# Side-chain swaps in a nanobody against Q9YBD5

The target was the protein with UniProt accession Q9YBD5.

Target sequence: MEGEGLLVRKIRSGVVIDHIPPGRAFTMLKALGLLPPRGYRWRIAVVINAESSKLGRKDILKIEGYKPRQRDLEVLGIIAPGATFNVIEDYKVVEKVKLKLPEESQGVLRCPNPTCITRKEREKAVSKMVLVSQDPPAYRCVYCGTTVMGDEIHDLISP

Starting nanobody, numbered sequentially rather than by an antibody scheme: EVQLVESGGGVVQPGGSLRLSCAASGYWFSEYVMSWVRQAPGKGPEWVSSIYSSGGRTMYADSVKGRFTISRDNSKNTLYLQMNSLRPEDTALYYCAKDWNSWEKHDRSSQGTLVTVSS

Modelled complex:
Amino acid sequence: MEGEGLLVRKIRSGVVIDHIPPGRAFTMLKALGLLPPRGYRWRIAVVINAESSKLGRKDILKIEGYKPRQRDLEVLGIIAPGATFNVIEDYKVVEKVKLKLPEESQGVLRCPNPTCITRKEREKAVSKMVLVSQDPPAYRCVYCGTTVMGDEIHDLISP
Amino acid sequence: EVQLVESGGGVVQPGGSLRLSCAASGYWFSEYVMSWVRQAPGKGPEWVSSIYSSGGRTMYADSVKGRFTISRDNSKNTLYLQMNSLRPEDTALYYCAKDWNSWEKHDRSSQGTLVTVSS
């Protein structure tokens, strides 16, 4: 995101997520817990449907002052594998990560089966979902065998 | 603040039909799974049905499968439950819930809508 004519000004510190497939920026904000009103504590820029040499079109997310947790990289990798996650300090990219689908998700993706043992608070079983397909993305619950695929996976991300 | 307002309940004979509505506000409705939950007198909450944020996948408890249909209109922030072939055991307070896990912890701002099936 360099050069003249930037849609949004550079940020001093925080996170820039680039090469987001179009239509997923708000899903990412929801998954990070940053949708309004809670997100109003953060200076957030969302670019929808920008031109992209890599994808044709993309979304872009800029979150000033945000320090991501390790869980956040897993979450964002589920929503937009292949997107570019940039950590910014003093107006410079200090870390660049290509997001990817995690091979396993423990405690982050919930099982889609509402009657699964992992959905019952008294059972104390933590969800474990394993990747069974990259394209389309698909995960399977190790406890009940239920599979979810595609964009529906995004509905299963724990807050 | 999340607000969920149910309507459409009433008294109906066995075999009858009702359509429940849930008007949602205070959050990005279109980004969340929504569920219907019911609670019969003297019993704990029972999950009835859930619908994914896009409306593309629905799930039902075995006790209602084939008789009830969940749907949503994201442009109106509204969730629906079409209940057909109602039975006396469907008598309960029905309420909607945001997300998967919260249906076990009833939202106190939600009053629910009473469905009574009796001959």
């Amino acid at each position: 995101m360099e050069g003249e004519g930037l849609l949004v000004r550079k940020i001093r510190s925080g996170v820039v997520i680039d090469h987001i497939p179009p239509g997923r920026a708000f899903t990412m904000l929801k998954a990070l817990g940053l949708l309004p009103p809670r997100g109003y504590r953060w200076r957030i820029a969302v670019v929808i449907n920008a031109e992209s040499s890599k994808l044709g079109r993309k979304d872009i997310l800029k979150i000033e002052g945000y320090k991501p947790r390790q869980r956040d990289l897993e979450v964002l990798g589920i929503i937009a594998p292949g997107a570019t996650f940039n950590v910014i300090e003093d107006y410079k990219v200090v870390e660049k990560v290509k997001l990817k689908l995690p091979e396993e998700s423990q405690g982050v993706l919930r099982c889609p089966n509402p009657t699964c043992i992992t959905r019952k608070e008294r059972e104390k079983a933590v969800s474990k979902m394993v990747l069974v397909s990259q394209d389309p993305p698909a995960y399977r619950c190790v406890y009940c065998g239920t599979t979810v695929m595609g964009d529906e996976i995004h509905d299963l991300i724990s807050p | 603040e999340v607000q969920l307002v149910e309507s459409g309940g009433g008294v109906v004979q066995p075999g009858g039909s009702l359509r429940l509505s849930c008007a949602a506000s205070g959050y990005w409705f279109s980004e969340y799974v929504m569920s219907w939950v019911r609670q019969a007198p003297g019993k704990g909450p029972e999950w009835v049905s859930s619908i994914y944020s896009s409306g593309g996948r629905t799930m039902y408890a075995d006790s209602v499968k084939g008789r009830f249909t969940i749907s949503r209109d994201n442009s109106k922030n509204t969730l629906y439950l079409q209940m057909n072939s109602l039975r006396p055991e469907d008598t309960a307070l029905y309420y909607c819930a945001k997300d998967w896990n919260s249906w076990e912890k009833h939202d106190r701002s939600s009053q629910g809508t009473l469905v009574t099936v009796s001959s």

All structures and binding effects described here were predicted by computation, and none was measured.

## Round 1: V33R

Against the target, V33R was predicted to make for a worse binder than its parent, the best design so far. The binder's V33 had rested against target D155. Arginine kept that contact but formed no salt bridge with the aspartate, and it brought a positive charge near target R119. Repulsion and added bulk probably both counted against it, and the starting design remained the parent.

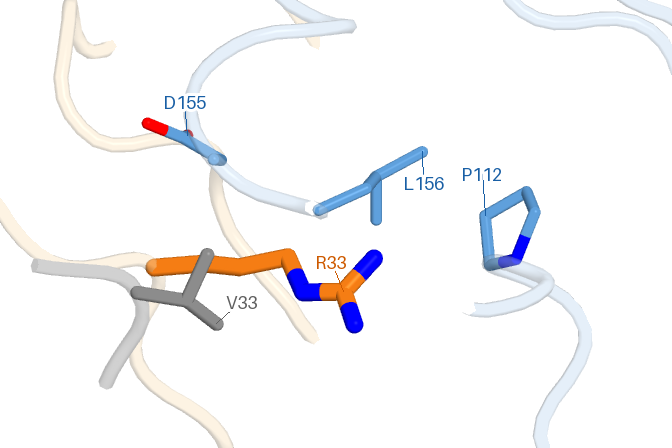
V33R with target P112, D155 and L156, showing the old side chain in gray, the new one in orange and target residues in blue. Here and below, any dashes link polar atoms that lie close in one sampled model; the description keeps to bonds found in a majority of the models.

## Round 2: E104D

E104D rendered the modelled binder about as sticky toward the target as the parent. The binder's E104 lay close to the like charge of target E121, and so did the shorter aspartate. Trimming the side chain apparently left the mismatch unresolved, and the swap was not kept.

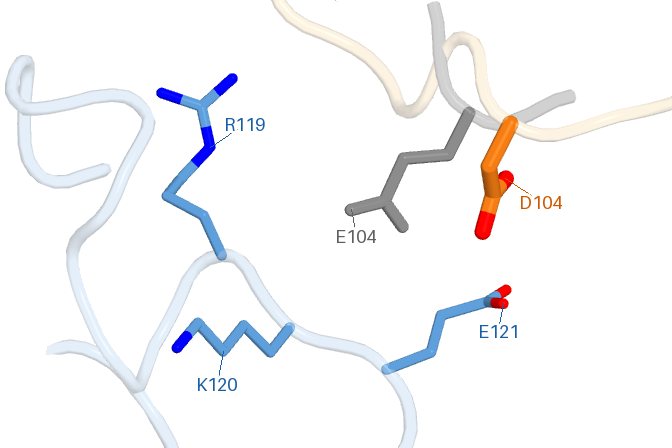
E104D with target R119, K120 and E121.

## Round 3: V33K

With V33K, predicted affinity declined steeply from that of the parent. Valine had touched target D155, but the lysine variant could not be placed reliably on the target, so its contacts offered no explanation. Together with V33R, it suggested that a long, positive side chain did not suit this position despite the neighbouring acid. The parent stood.

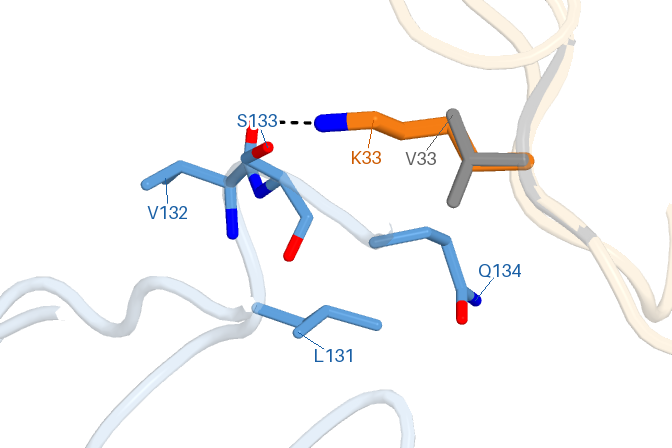
V33K with target L131, V132, S133 and Q134, the old binder laid onto the new pose.

## Round 4: V33A

The computed change in binding for V33A was a slight increase. Alanine still met target D155, while binder M59 lost contact with target P114 and binder W100 no longer packed against target R119. These losses did not explain the gain, although a methyl group may have fitted beside D155 more easily than branched valine. The V33A variant became the parent.

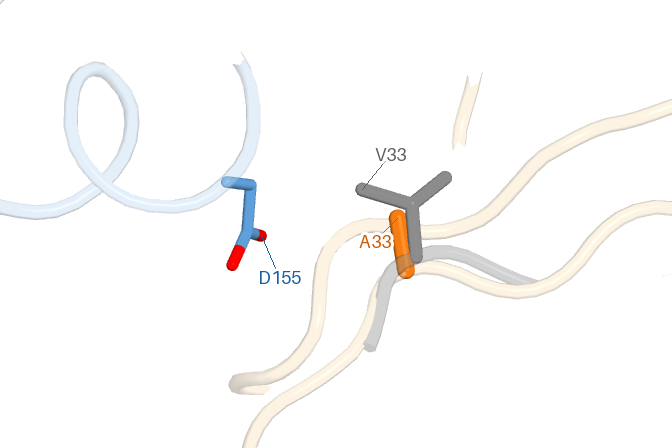
V33A with target D155.

## Round 5: W100T

W100T was judged destabilizing for predicted binding. The binder's tryptophan had lain against target R110, D155 and L156, with a hydrogen bond to the D155 backbone and a backbone hydrogen bond to target R119. Threonine kept the latter and added a side-chain bond to R119, but gave up the rest. Binder E31 also lost its hydrogen bond to target T27. A small polar group seemed a poor substitute for the broad ring, and the swap was dropped.

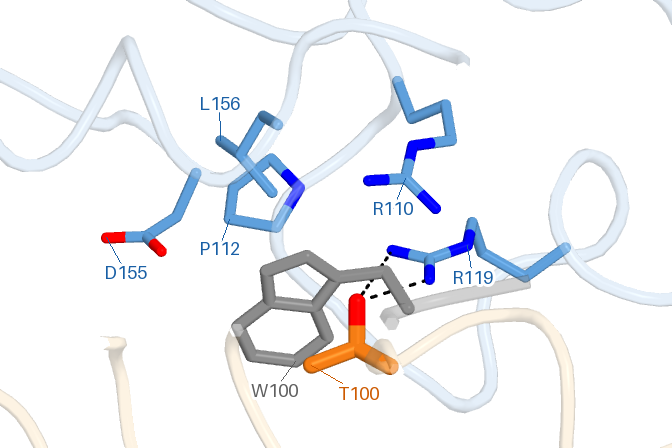
W100T with target R110, P112, R119, D155 and L156.

## Round 6: D99Q

D99Q, compared with the parent, was predicted to reduce affinity greatly. The binder's D99 had formed a salt bridge with target R110, which neutral glutamine could not reproduce. That pairing may have helped anchor this parent, but the variant's position on the target was too uncertain to confirm it. D99 was retained.

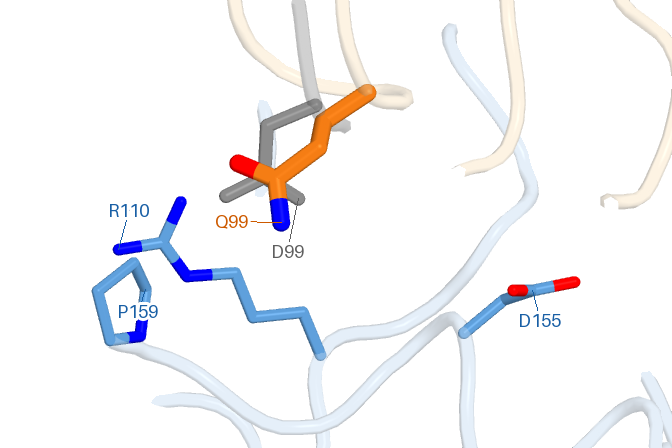
D99Q with target R110, D155 and P159.

## Round 7: W100D

W100D made for a worse binder in the predictions. Aspartate formed a backbone hydrogen bond with target R110 and touched target P159, but the tryptophan's packing against target R110, D155 and L156 disappeared. Binder A33 also parted from target D155, and binder E31 lost its bond to target T27. Even near arginines, a negative charge apparently could not make up for the missing nonpolar surface. The parent was unchanged.

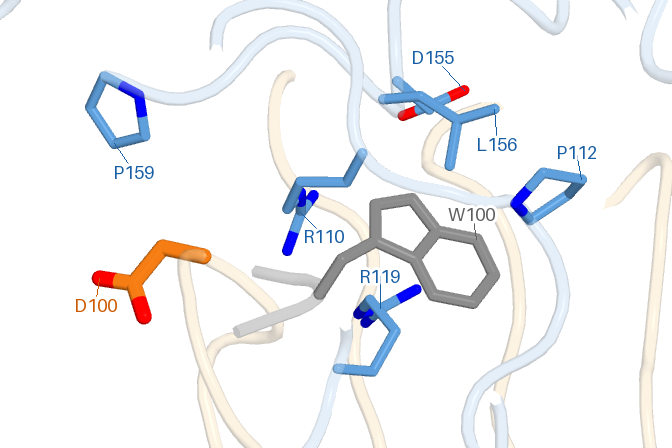
W100D with target R110, P112, R119, D155, L156 and P159.

## Round 8: W100F

W100F rendered the modelled binder stickier toward the target. Phenylalanine preserved the contact with target L156 and the backbone hydrogen bond to target R119, while shedding the tryptophan's contacts with target R110 and D155. Both threonine and aspartate had lost L156, which suggested that an aromatic ring against this leucine mattered. The contacts did not reveal why the smaller ring did better than the larger. W100F was carried forward alongside V33A.

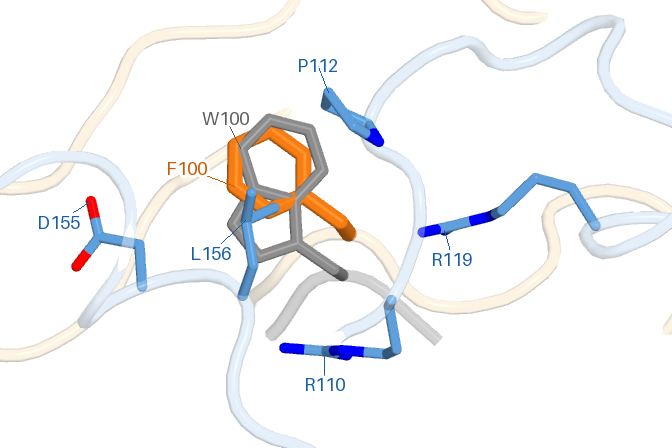
W100F with target R110, P112, R119, D155 and L156.

## Round 9: N101E

With N101E, predicted affinity showed no real departure from the parent. The binder's N101 had made a hydrogen bond to target R110 and a backbone hydrogen bond to target R119. Glutamate only grazed R119 and formed no salt bridge. New contacts elsewhere, from binder Y52 to target V148 and L156 and from binder S102 to target E121, may have offset the loss. The swap was not adopted.

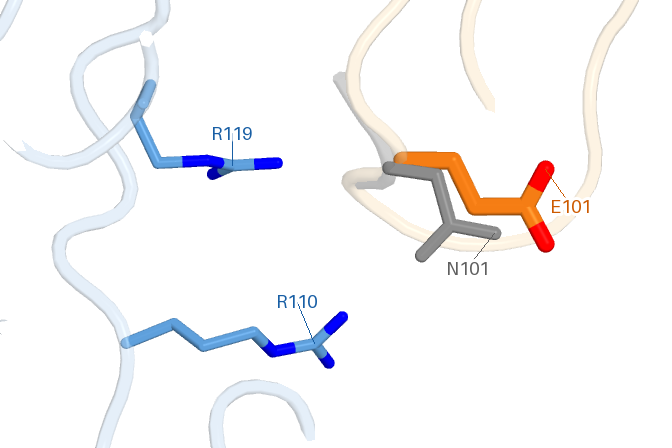
N101E with target R110 and R119.

## Round 10: R57N

The computed change in binding for R57N was negligible. The binder's R57 had leaned on target E152 and formed a salt bridge with it. Asparagine stayed against the same glutamate and replaced the bridge with side-chain and backbone hydrogen bonds. A neutral polar partner for E152 thus appeared to serve about as well as a positive one, and the parent kept R57.

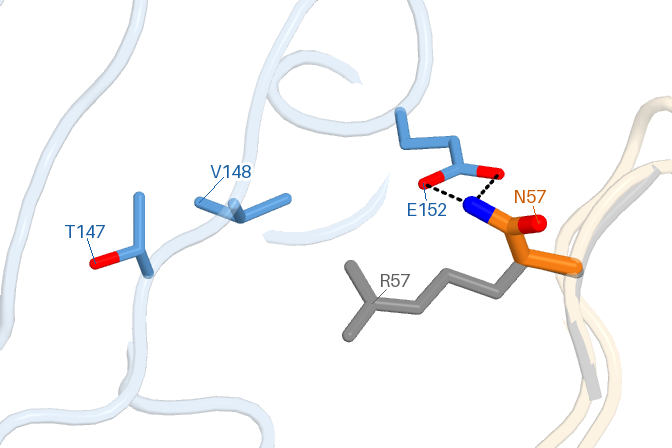
R57N with target T147, V148 and E152.

## Round 11: N101W

N101W was judged strongly stabilizing for predicted binding. Where asparagine had offered hydrogen bonds to target R110 and R119, tryptophan packed against both arginines and target L156, and hydrogen-bonded to the backbone of target C111. An indole can lie along arginine side chains, cover a leucine and still donate a hydrogen bond, which probably accounted for its fit.

Nearby, binder F100 gained contact with target P112, and binder E104 formed a salt bridge with target R119. Binder W103 left target P114, and binder D99 lost its bridge to target R110, so that pairing seemed dispensable in this setting. N101W joined V33A and W100F in the new parent.

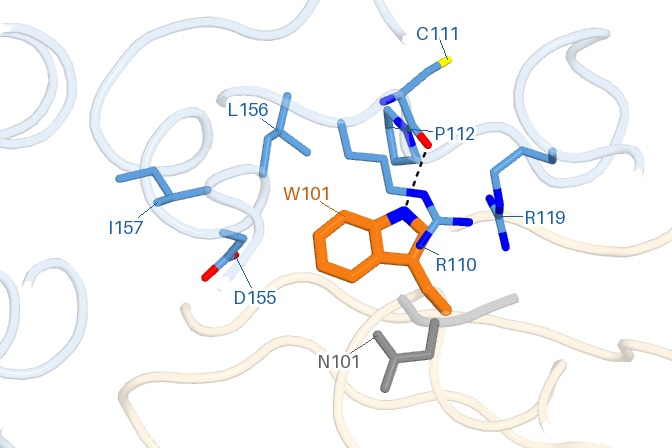
N101W with target R110, C111, P112, R119, D155, L156 and I157.

## Round 12: S53Q

Relative to the parent, S53Q was predicted to weaken affinity sharply. The binder's S53 had held target D155 through both backbone and side-chain hydrogen bonds. Glutamine can also donate such bonds, but may have been too long for the space. No dependable arrangement of the complex emerged to check this, and S53 stayed.

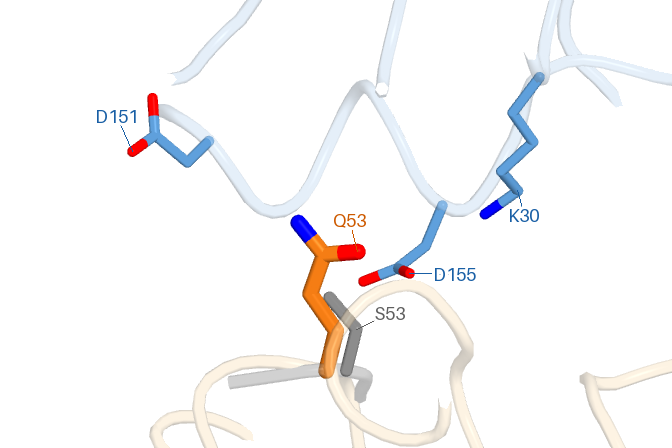
S53Q with target K30, D151 and D155.

## Round 13: S53M

Against the target, S53M made for a far worse predicted binder. Methionine kept the backbone hydrogen bond to target D155 and packed against target H154 and D155, but the bond from the serine hydroxyl was gone. Binder A33 traded its packing on D155 for a backbone hydrogen bond, and binder W101 lost its bond to the backbone of target C111. Read with S53Q, this implied a need for both small size and a hydrogen-bond donor. The swap was discarded.

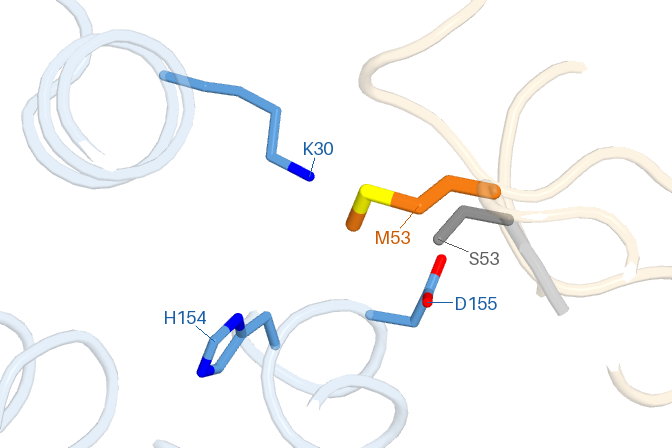
S53M with target K30, H154 and D155.

## Round 14: R57E

R57E left the modelled binder far less sticky toward the target. In this parent, binder R57 lay against target E152 and hydrogen-bonded to the backbone of target T147. Glutamate could not donate that bond and would have set one acid beside another. Repulsion would fit the earlier tolerance of neutral asparagine, but it remained an inference because the variant's placement was unreliable. The parent was retained.

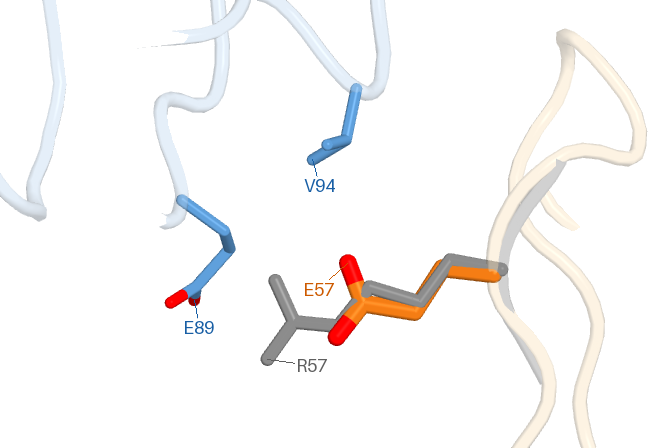
R57E with target E89 and V94, the old binder laid onto the new pose.

## The design carrying V33A, W100F and N101W

The best design overall combined V33A, W100F and N101W. It was predicted to bind far better than the start, and its interface was modelled with confidence.

Final sequence: EVQLVESGGGVVQPGGSLRLSCAASGYWFSEYAMSWVRQAPGKGPEWVSSIYSSGGRTMYADSVKGRFTISRDNSKNTLYLQMNSLRPEDTALYYCAKDFWSWEKHDRSSQGTLVTVSS

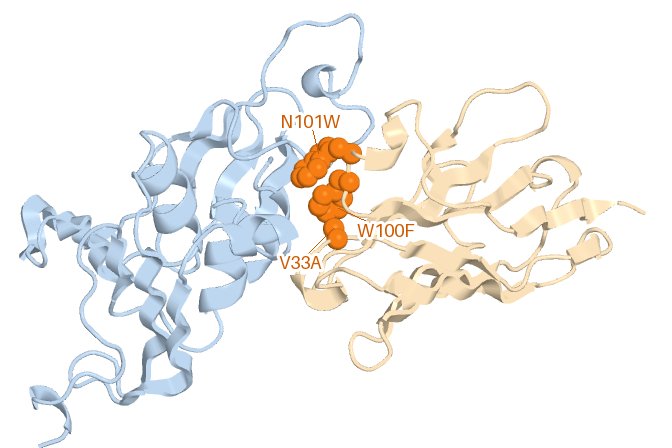
The whole final complex, with the target in pale blue, the binder in pale orange and the side chains changed by V33A, W100F and N101W as orange spheres.

The predictions favoured aromatic side chains at binder positions 100 and 101: phenylalanine against target P112, D155 and L156, and tryptophan against target R110, R119 and L156 with a hydrogen bond to the C111 backbone. Beside target D155 they favoured small residues, with a hydrogen-bonding serine at binder position 53 and, by a slight margin over valine, alanine at 33. Binder position 57, facing target E152, accepted arginine or asparagine.

In the final model, binder E104 also formed salt bridges with target R110 and R119. Binder W28, E31 and Y32 covered target F26, T27, K30 and L35, binder W47 and M59 met target P114 and P112, and binder Y52 lay against target E152 and D155. Apart from E104, these positions were not varied, so their preferences remained untested.

The predictions disfavoured long positive side chains at binder position 33, longer replacements for serine at 53, an acid at 57 and small polar residues at 100. They also disfavoured glutamine in place of binder D99, at least while that aspartate was paired with target R110.